The starting design was an antibody Fv modelled against an N-acetyltransferase domain-containing protein.

Target: MSIEYKINHPITADQFISLLADSTLGERRPIQDRDCMMGMISNSNLTVSAWDSEKLVGISRCMTDFHYACYLSDLAVSEKYQKLGIGKRLQILTQDQLGPRCKLILIAAPAANSYYEQIGFSNNPRCWVLERDASIHS

Starting design: VH: QVQLQQPGAELVKPGASVKLSCKASGYDFTSFAIHWVKQRPGRGLEWIGRIRPLSDYVKYNEKFKSKATLTVDKPSSTAYMQLSSLTSEDSAVYYCARIQSFGDKPYYYWGQGTTLTVSS VL: QAVVTQESALTTSPGETVTLTCRSSTGAVTDGQEINWVQEKPDHLFTGLIGGTTNREPGVPARFSGSLIGDKAALTITGAQTEDEAIYFCALVNDGTWVFGGGTKLTVL

The predicted pose of the binder on its target:
Amino acid sequence: MSIEYKINHPITADQFISLLADSTLGERRPIQDRDCMMGMISNSNLTVSAWDSEKLVGISRCMTDFHYACYLSDLAVSEKYQKLGIGKRLQILTQDQLGPRCKLILIAAPAANSYYEQIGFSNNPRCWVLERDASIHS
Amino acid sequence: QVQLQQPGAELVKPGASVKLSCKASGYDFTSFAIHWVKQRPGRGLEWIGRIRPLSDYVKYNEKFKSKATLTVDKPSSTAYMQLSSLTSEDSAVYYCARIQSFGDKPYYYWGQGTTLTVSS
Amino acid sequence: QAVVTQESALTTSPGETVTLTCRSSTGAVTDGQEINWVQEKPDHLFTGLIGGTTNREPGVPARFSGSLIGDKAALTITGAQTEDEAIYFCALVNDGTWVFGGGTKLTVL
């Protein structure tokens, strides 16, 4: 089995949805909202993807200015392909695309929280999230 | 409109096998995992395992690996659990449950359960 | 494997606030773990209430809330109603595997 990695390779919404449906991340994404899924993949400006022949088996989907901030929104590996180092390789290749001042920022799923610490991320307690249906108070 | 339809009851003899069904409707069947849960009076609930319909990837509770086999039929949007070498200990209500994401938050929908009676 | 412990029974009255708890034998809910709450009514009618420890499922009345209190997960019913009389199970979820508590029988008198 040979895994090929690609930078900014075109990915269809169907490929993206199918990958998420075969990963634990899909349980935390609106994969039945096709308009949202299309918007996510079409408005990302950095993706690193992992392929087993023609099958998409992993993705790192980011929004970034390449110079200061990169938000890693989706890191997913097909469950059949887990524990092959694909997730770590996707992140290394993602970081390789970023400038010397650019932080790689994410919000971990609960099951993945300790994984990021083990591979070198620092916990940052200053993350603040406003849910879309919450109001900003005056 | 998400529905998980299960037969209400099954009566089977000891030593036989049975294949319990869970027919999904109201969503894209391949999008979410199907979980199976056993309920016996006084024994609470036990998680049996889950299947991802798109890849057929299965994760089992070790206690049930030799008892249960999880499969799907994608054209009919139906998940199955086969229970083998039935004994009275297998008499229980069996539920299927589906996860659904709403944003980044998982939620669960439950079938009505199938009451399995293993009796001579 | 963790053992999940719940109160066996609780009694409340309509309009009262009641809190059900769920404890793991391994201590507090950790980063890899979440608590789901499920209601069972007569004839094996299961309804999901809370996913991901705090998230009320769509269609669940606002009187139900999930939280962490100390080293326990909690289901709080603010202003209990007679139809809330049921058995409540918590499930510890870790990487897609589930361990259930024994269930709490809630009586509303």

Numbering runs sequentially along each chain; antibody residues are marked VH or VL, and unmarked residues belong to the target. The structures and all effects on binding were a prediction model's presumably reasonable guesses, and nothing was measured.

CDR-H2 faced an acidic patch, where VH R50 formed a salt bridge with E79, VH R52 paired with E27 and E79, and VH S55 hydrogen-bonded to D22. CDR-H3 followed the stretch from E27 to R29, while CDR-H1 rested against I31 and Q32. In CDR-L1, VL E34 paired with R28 and VL D31 reached N113. The best design so far, initially this one, served as the template for each set of substitutions.

The first design combined VH Y57P, replacing a ring that lay against E79 and K80, with VL D31I, replacing a hydrogen-bond partner of N113. Predicted affinity decreased sharply. No reliable pose emerged, so contacts could not explain the loss, though proline may have distorted CDR-H2.

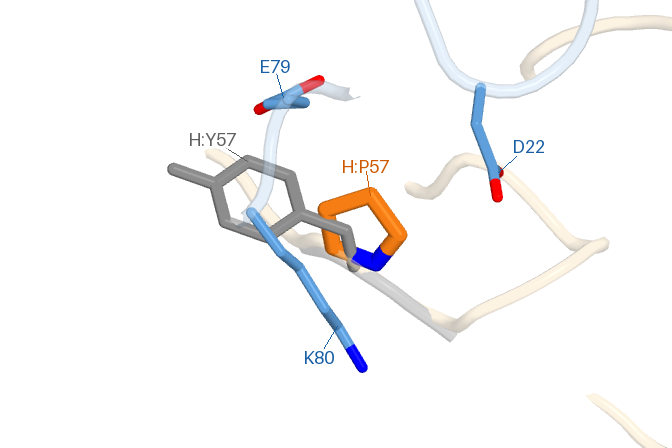
VH Y57P is shown with D22, E79 and K80, the old side chain in gray, the new in orange and target residues in blue. Here and below, any dashes link polar atoms that lie close in one sampled model; the text follows the consensus of the predictions, so the two can differ.

VH Y57F removed only the hydroxyl from that ring, and VH Y27E changed a residue that grazed Q32. This design scored about level with the template, which was kept. Phenylalanine still lay against E79 and K80, suggesting that the hydroxyl mattered little.

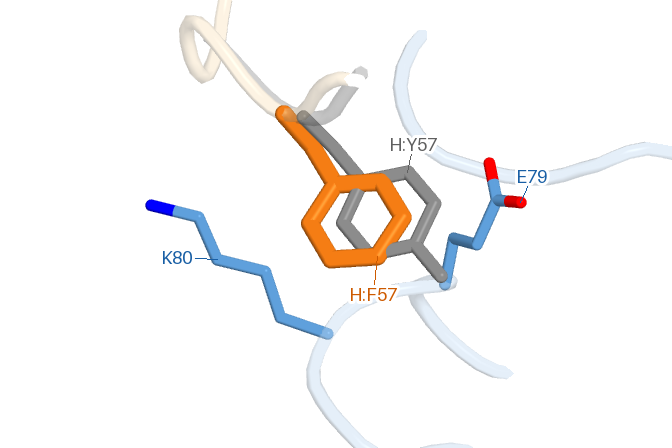
VH Y57F is shown with target E79 and K80.

Next came VH S31L, at a serine touching I31, and VL G32H, at a glycine skimming P110 and A111. The pair outperformed the template in silico and was carried forward. Leucine contacted both I31 and Q32, and histidine settled against N113. Either larger side chain may have helped by covering more target surface.

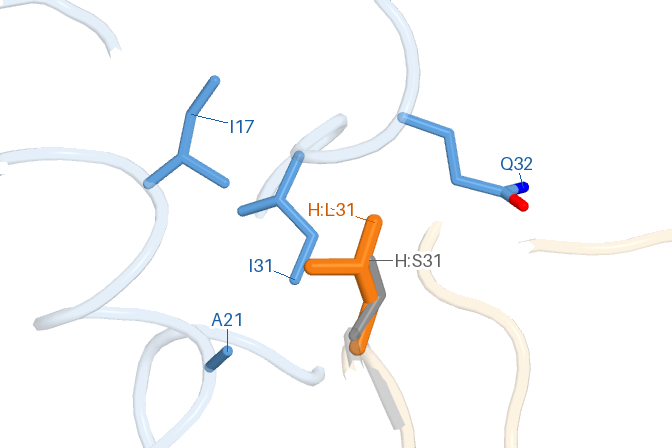
VH S31L is shown with target I17, A21, I31 and Q32.

VH Y57H altered the ring beside E79 and K80, while VH D28E, VH K105S and VL D95V changed residues in faint contact with Q32, E27 and A111, respectively. The modelled interaction got weaker. Histidine touched E79 but not K80, and VH R52 and VH S55 lost contacts with D22, so CDR-H2 probably sat less snugly.

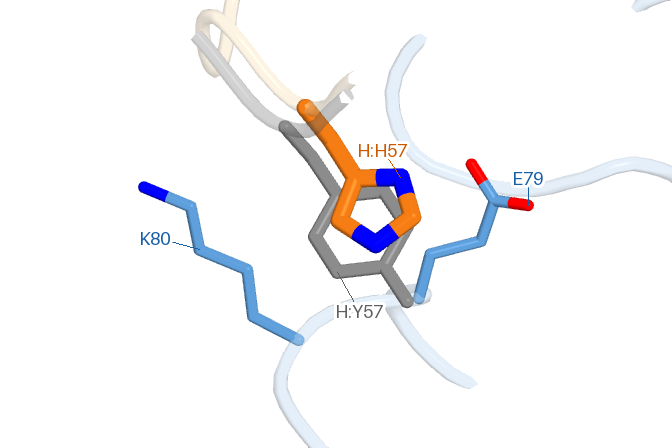
VH Y57H is shown with target E79 and K80.

VH R52L and VL E34I replaced the salt-bridge partners of E27, E79 and R28. They came with VH S101R, at a serine bonded to the backbone from G26 to R28, and VH A33H, at a position without a stable contact. The design underperformed badly in silico and could not be placed reliably. Losing complementary charges was a plausible cause, as was crowding.

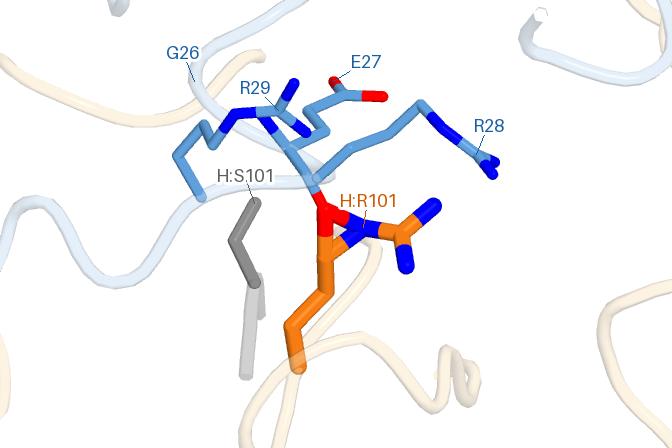
VH S101R is shown with target G26, E27, R28 and R29.

Another design removed the rings against I31 and Q32 (VH F32Q) and against E79 and K80 (VH Y57D). It added VH Y27Q near Q32 and VH G103E at a backbone contact with R29. The set was computed to be unfavorable. VH Q32 made only glancing contacts, while the new aspartate and glutamate approached E79 and E131, respectively. Repulsion likely helped outweigh gains such as a salt bridge from VH K59 to E79.

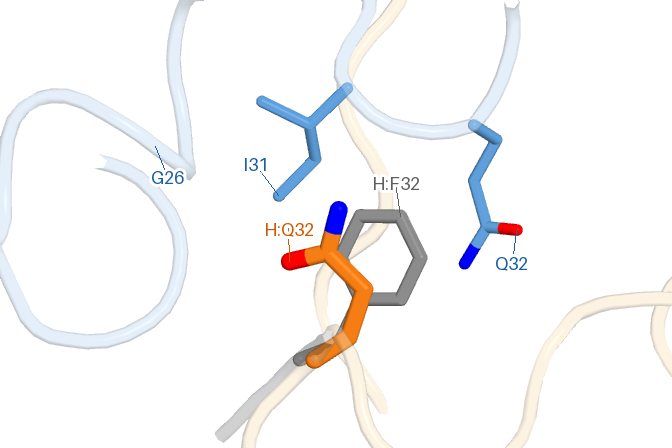
VH F32Q is shown with target G26, I31 and Q32.

VH F32L, VH L54I and VH I99L exchanged the hydrophobic residues lying on I31 and Q32, on S18 and D22, and on E27, respectively; VL D95L changed one near A111. Predicted affinity was essentially unchanged, and the template stayed. VH L32 kept only Q32, VH I54 shifted to A21 and D22, and VH L99 still met E27. These sites seemed to tolerate some reshaping.

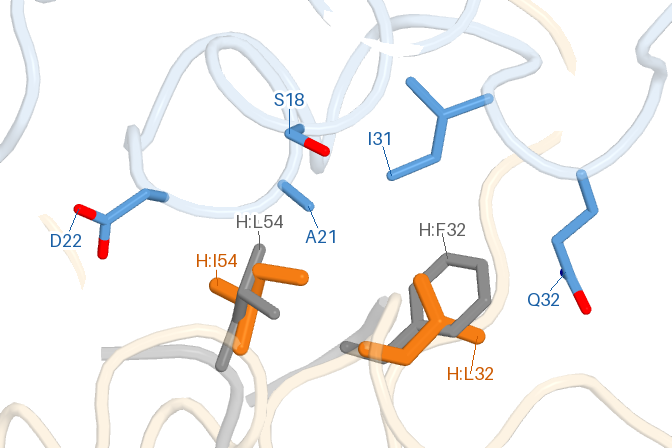
VH L54I and VH F32L are shown with target S18, A21, D22, I31 and Q32.

VH R52P and VH S55A replaced side chains that held D22, E27 and E79. Alongside them, VH D104N changed a residue bonded to R28, and VH P106K one that brushed E27 and R28. The result scored far below the template. Proline only grazed A21, alanine had no lasting contact, asparagine moved against E131, and lysine sat near the positive R28. Lost polar contacts and added repulsion probably both contributed.

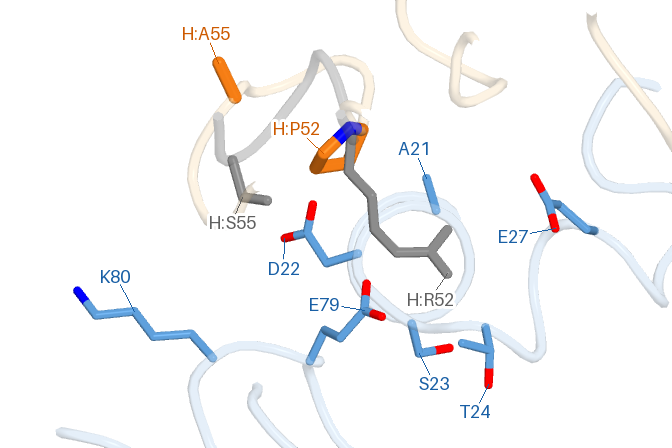
VH R52P and VH S55A are shown with target residues including A21, D22, E27 and E79.

VH S101N changed the serine bonded to the backbone from G26 to R28, and VL H32D the histidine against N113. With them came VH F102M, which had no regular partner, and VL Q33D, at the edge of P110. Predicted affinity increased, and this design became the template. Asparagine hydrogen-bonded to the R29 backbone, and VL D32 added a hydrogen bond to N113 while staying against it. These bonds may explain the gain, though no substitution was tested alone.

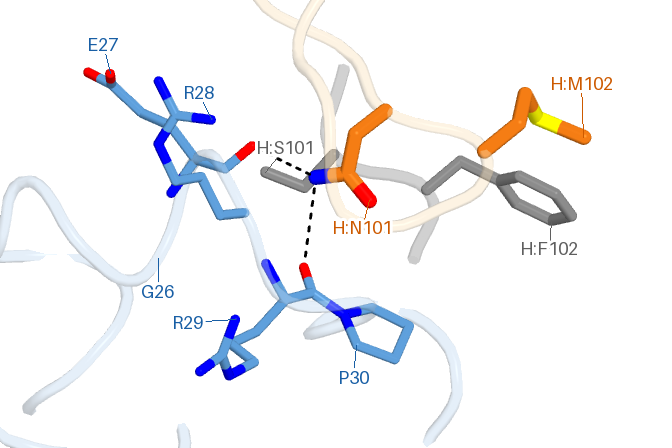
VH S101N and VH F102M are shown with target G26 through P30.

VL E34G removed the partner of R28, together with VH Y57K beside E79 and K80, VH I99V on E27, and VH Y27F outside the interface. The modelled interaction got much weaker. Valine still met E27, but lysine touched only E79 and glycine could not pair with R28. VH R52 also lost its bridge to E27, suggesting that weakened charge pairing in both chains was costly.

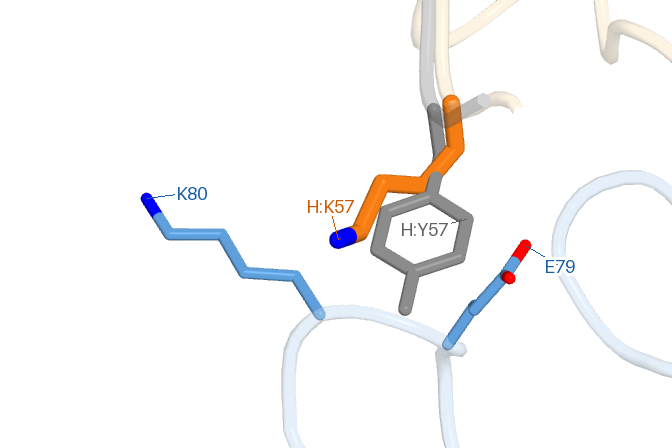
VH Y57K is shown with target E79 and K80.

VH F32L again replaced the ring on I31 and Q32, now with VH N101D at the R29 backbone contact. The pair underperformed in silico. Leucine made only light contact, while aspartate moved to P30 and the I31 backbone. Since leucine had been tolerated in another combination, the aspartate, which lacks asparagine's hydrogen-bond donor, was the likelier cause.

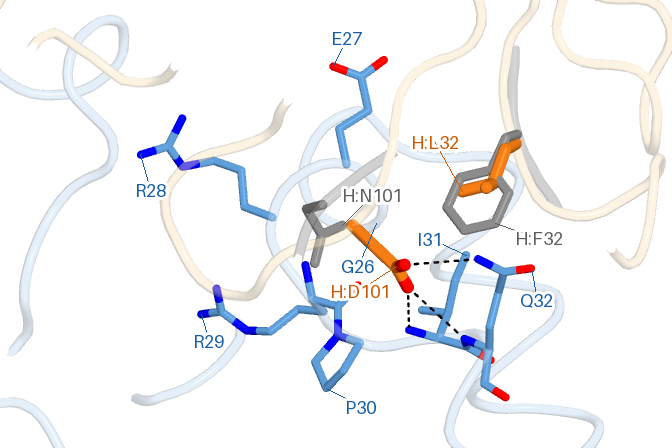
VH N101D and VH F32L are shown with target G26 through Q32.

VH N101E changed the same asparagine, and VL E34D shortened the partner of R28. They were joined by VH D28N, then without a stable contact, and VL D31E, loosely near P110 and N113. Predicted affinity decreased. The R28 salt bridge survived, but VH E101 lay along E27, R28 and R29 without the backbone hydrogen bond, again suggesting that an acid suited this site poorly.

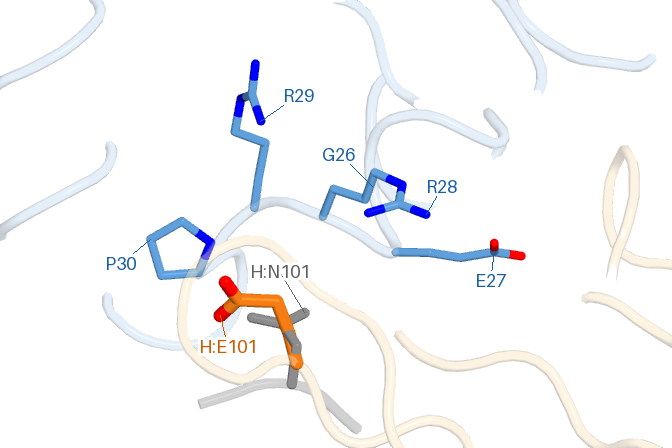
VH N101E is shown with target G26 through P30.

VH R52Y, VH S55Q and VH N101W replaced residues bonded to E27 and E79, to D22, and to R29, respectively, while VH T30I changed one skimming A21. This combination was computed to be strongly unfavorable. With no dependable pose, the cause remained uncertain, but the lost charge and added bulk may have disrupted the polar contacts.

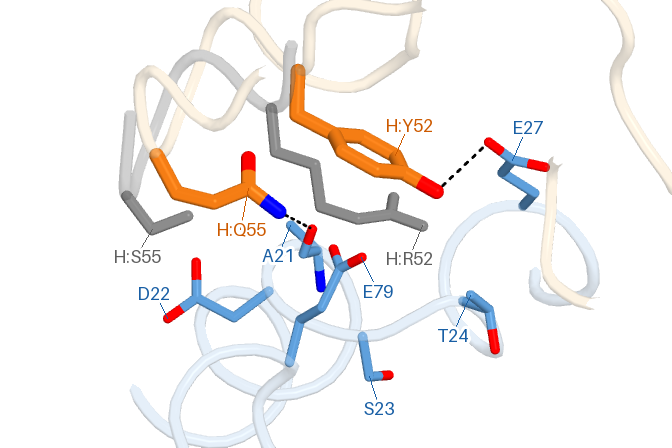
VH R52Y and VH S55Q are shown with target residues including D22, E27 and E79.

VH R50E reversed the charge paired with E79, and VH I99L changed the residue resting on E27. The design scored far below the template. Leucine kept its contact, but the new glutamate sat near E27, and VH R52 also lost its bridge to E79. Because VH I99L had been tolerated earlier, placing an acid in this acidic patch probably did most of the damage.

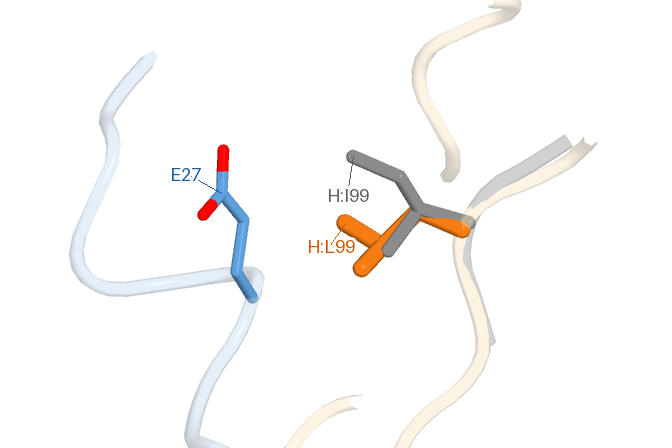
VH I99L is shown with target E27.

VH R98I, at a residue with no persistent target contact, was paired with VL D31E near P110 and N113. The modelled interaction weakened. Neither new side chain gained a contact, while VH I99 left E27 and hydrogen bonds from VH N101 and VH D104 disappeared. The arginine may have supported the shape of CDR-H3.

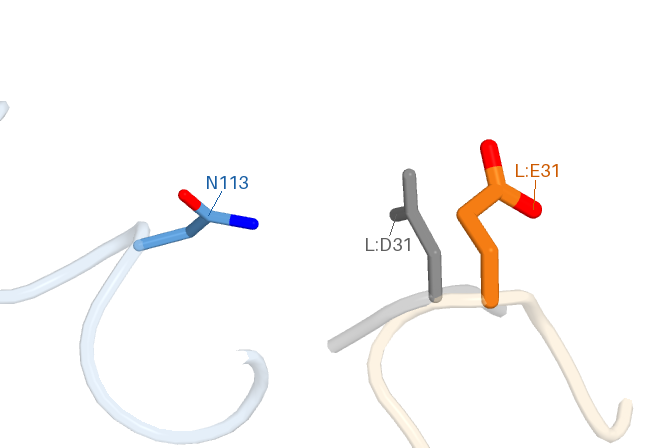
VL D31E is shown with target N113.

VH F32Y added a hydroxyl to the ring on I31 and Q32. It came with VH Y27H outside the interface, and with VH G103F and VH P106Q at residues brushing R28. The design underperformed in silico. Tyrosine hydrogen-bonded to Q32, and VH D104 traded its backbone bond to R28 for a salt bridge with R29. These contacts did not clearly explain the loss; replacing glycine and proline may have reshaped CDR-H3.

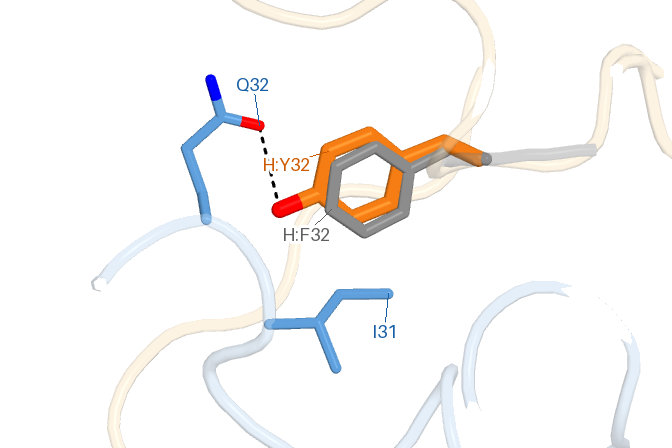
VH F32Y is shown with target I31 and Q32.

The best design overall was the ninth, carrying VH S31L, VH S101N, VH F102M, VL G32D and VL Q33D relative to the start. Its predicted affinity was far higher than the starting design's, and its interface was modelled with confidence.

Final design: VH: QVQLQQPGAELVKPGASVKLSCKASGYDFTLFAIHWVKQRPGRGLEWIGRIRPLSDYVKYNEKFKSKATLTVDKPSSTAYMQLSSLTSEDSAVYYCARIQNMGDKPYYYWGQGTTLTVSS VL: QAVVTQESALTTSPGETVTLTCRSSTGAVTDDDEINWVQEKPDHLFTGLIGGTTNREPGVPARFSGSLIGDKAALTITGAQTEDEAIYFCALVNDGTWVFGGGTKLTVL

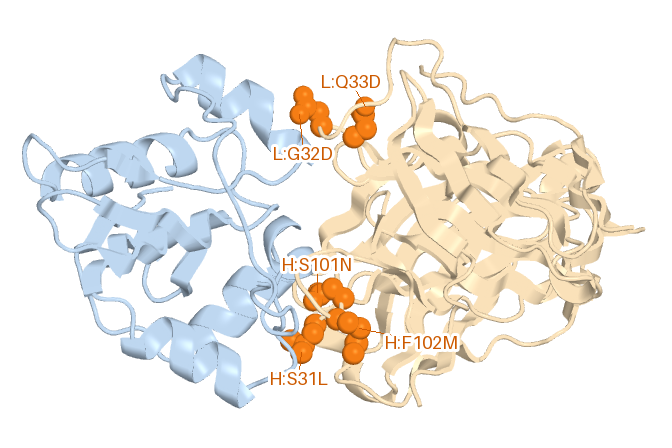
The final complex is shown with the target in pale blue, the antibody in pale orange and side chains that differ from the start as orange spheres.

For this target, the predictions favored complementary charges: arginines at VH 50 and VH 52 facing the patch around E27 and E79, and an acid at VL 34 facing R28. They favored compact hydrogen-bonding side chains around these, namely serine at VH 55 for D22, asparagine at VH 101 for the R29 backbone, and aspartate at VL 32 for N113. Tyrosine or phenylalanine suited VH 57, and hydrophobic residues suited VH 31, VH 32, VH 54 and VH 99. Because substitutions came in groups, each preference remained an inference. The predictions argued against removing the salt bridges, putting acids at VH 50, VH 57 or VH 101, crowding VH 101, and disturbing the residues likely to shape CDR-H3.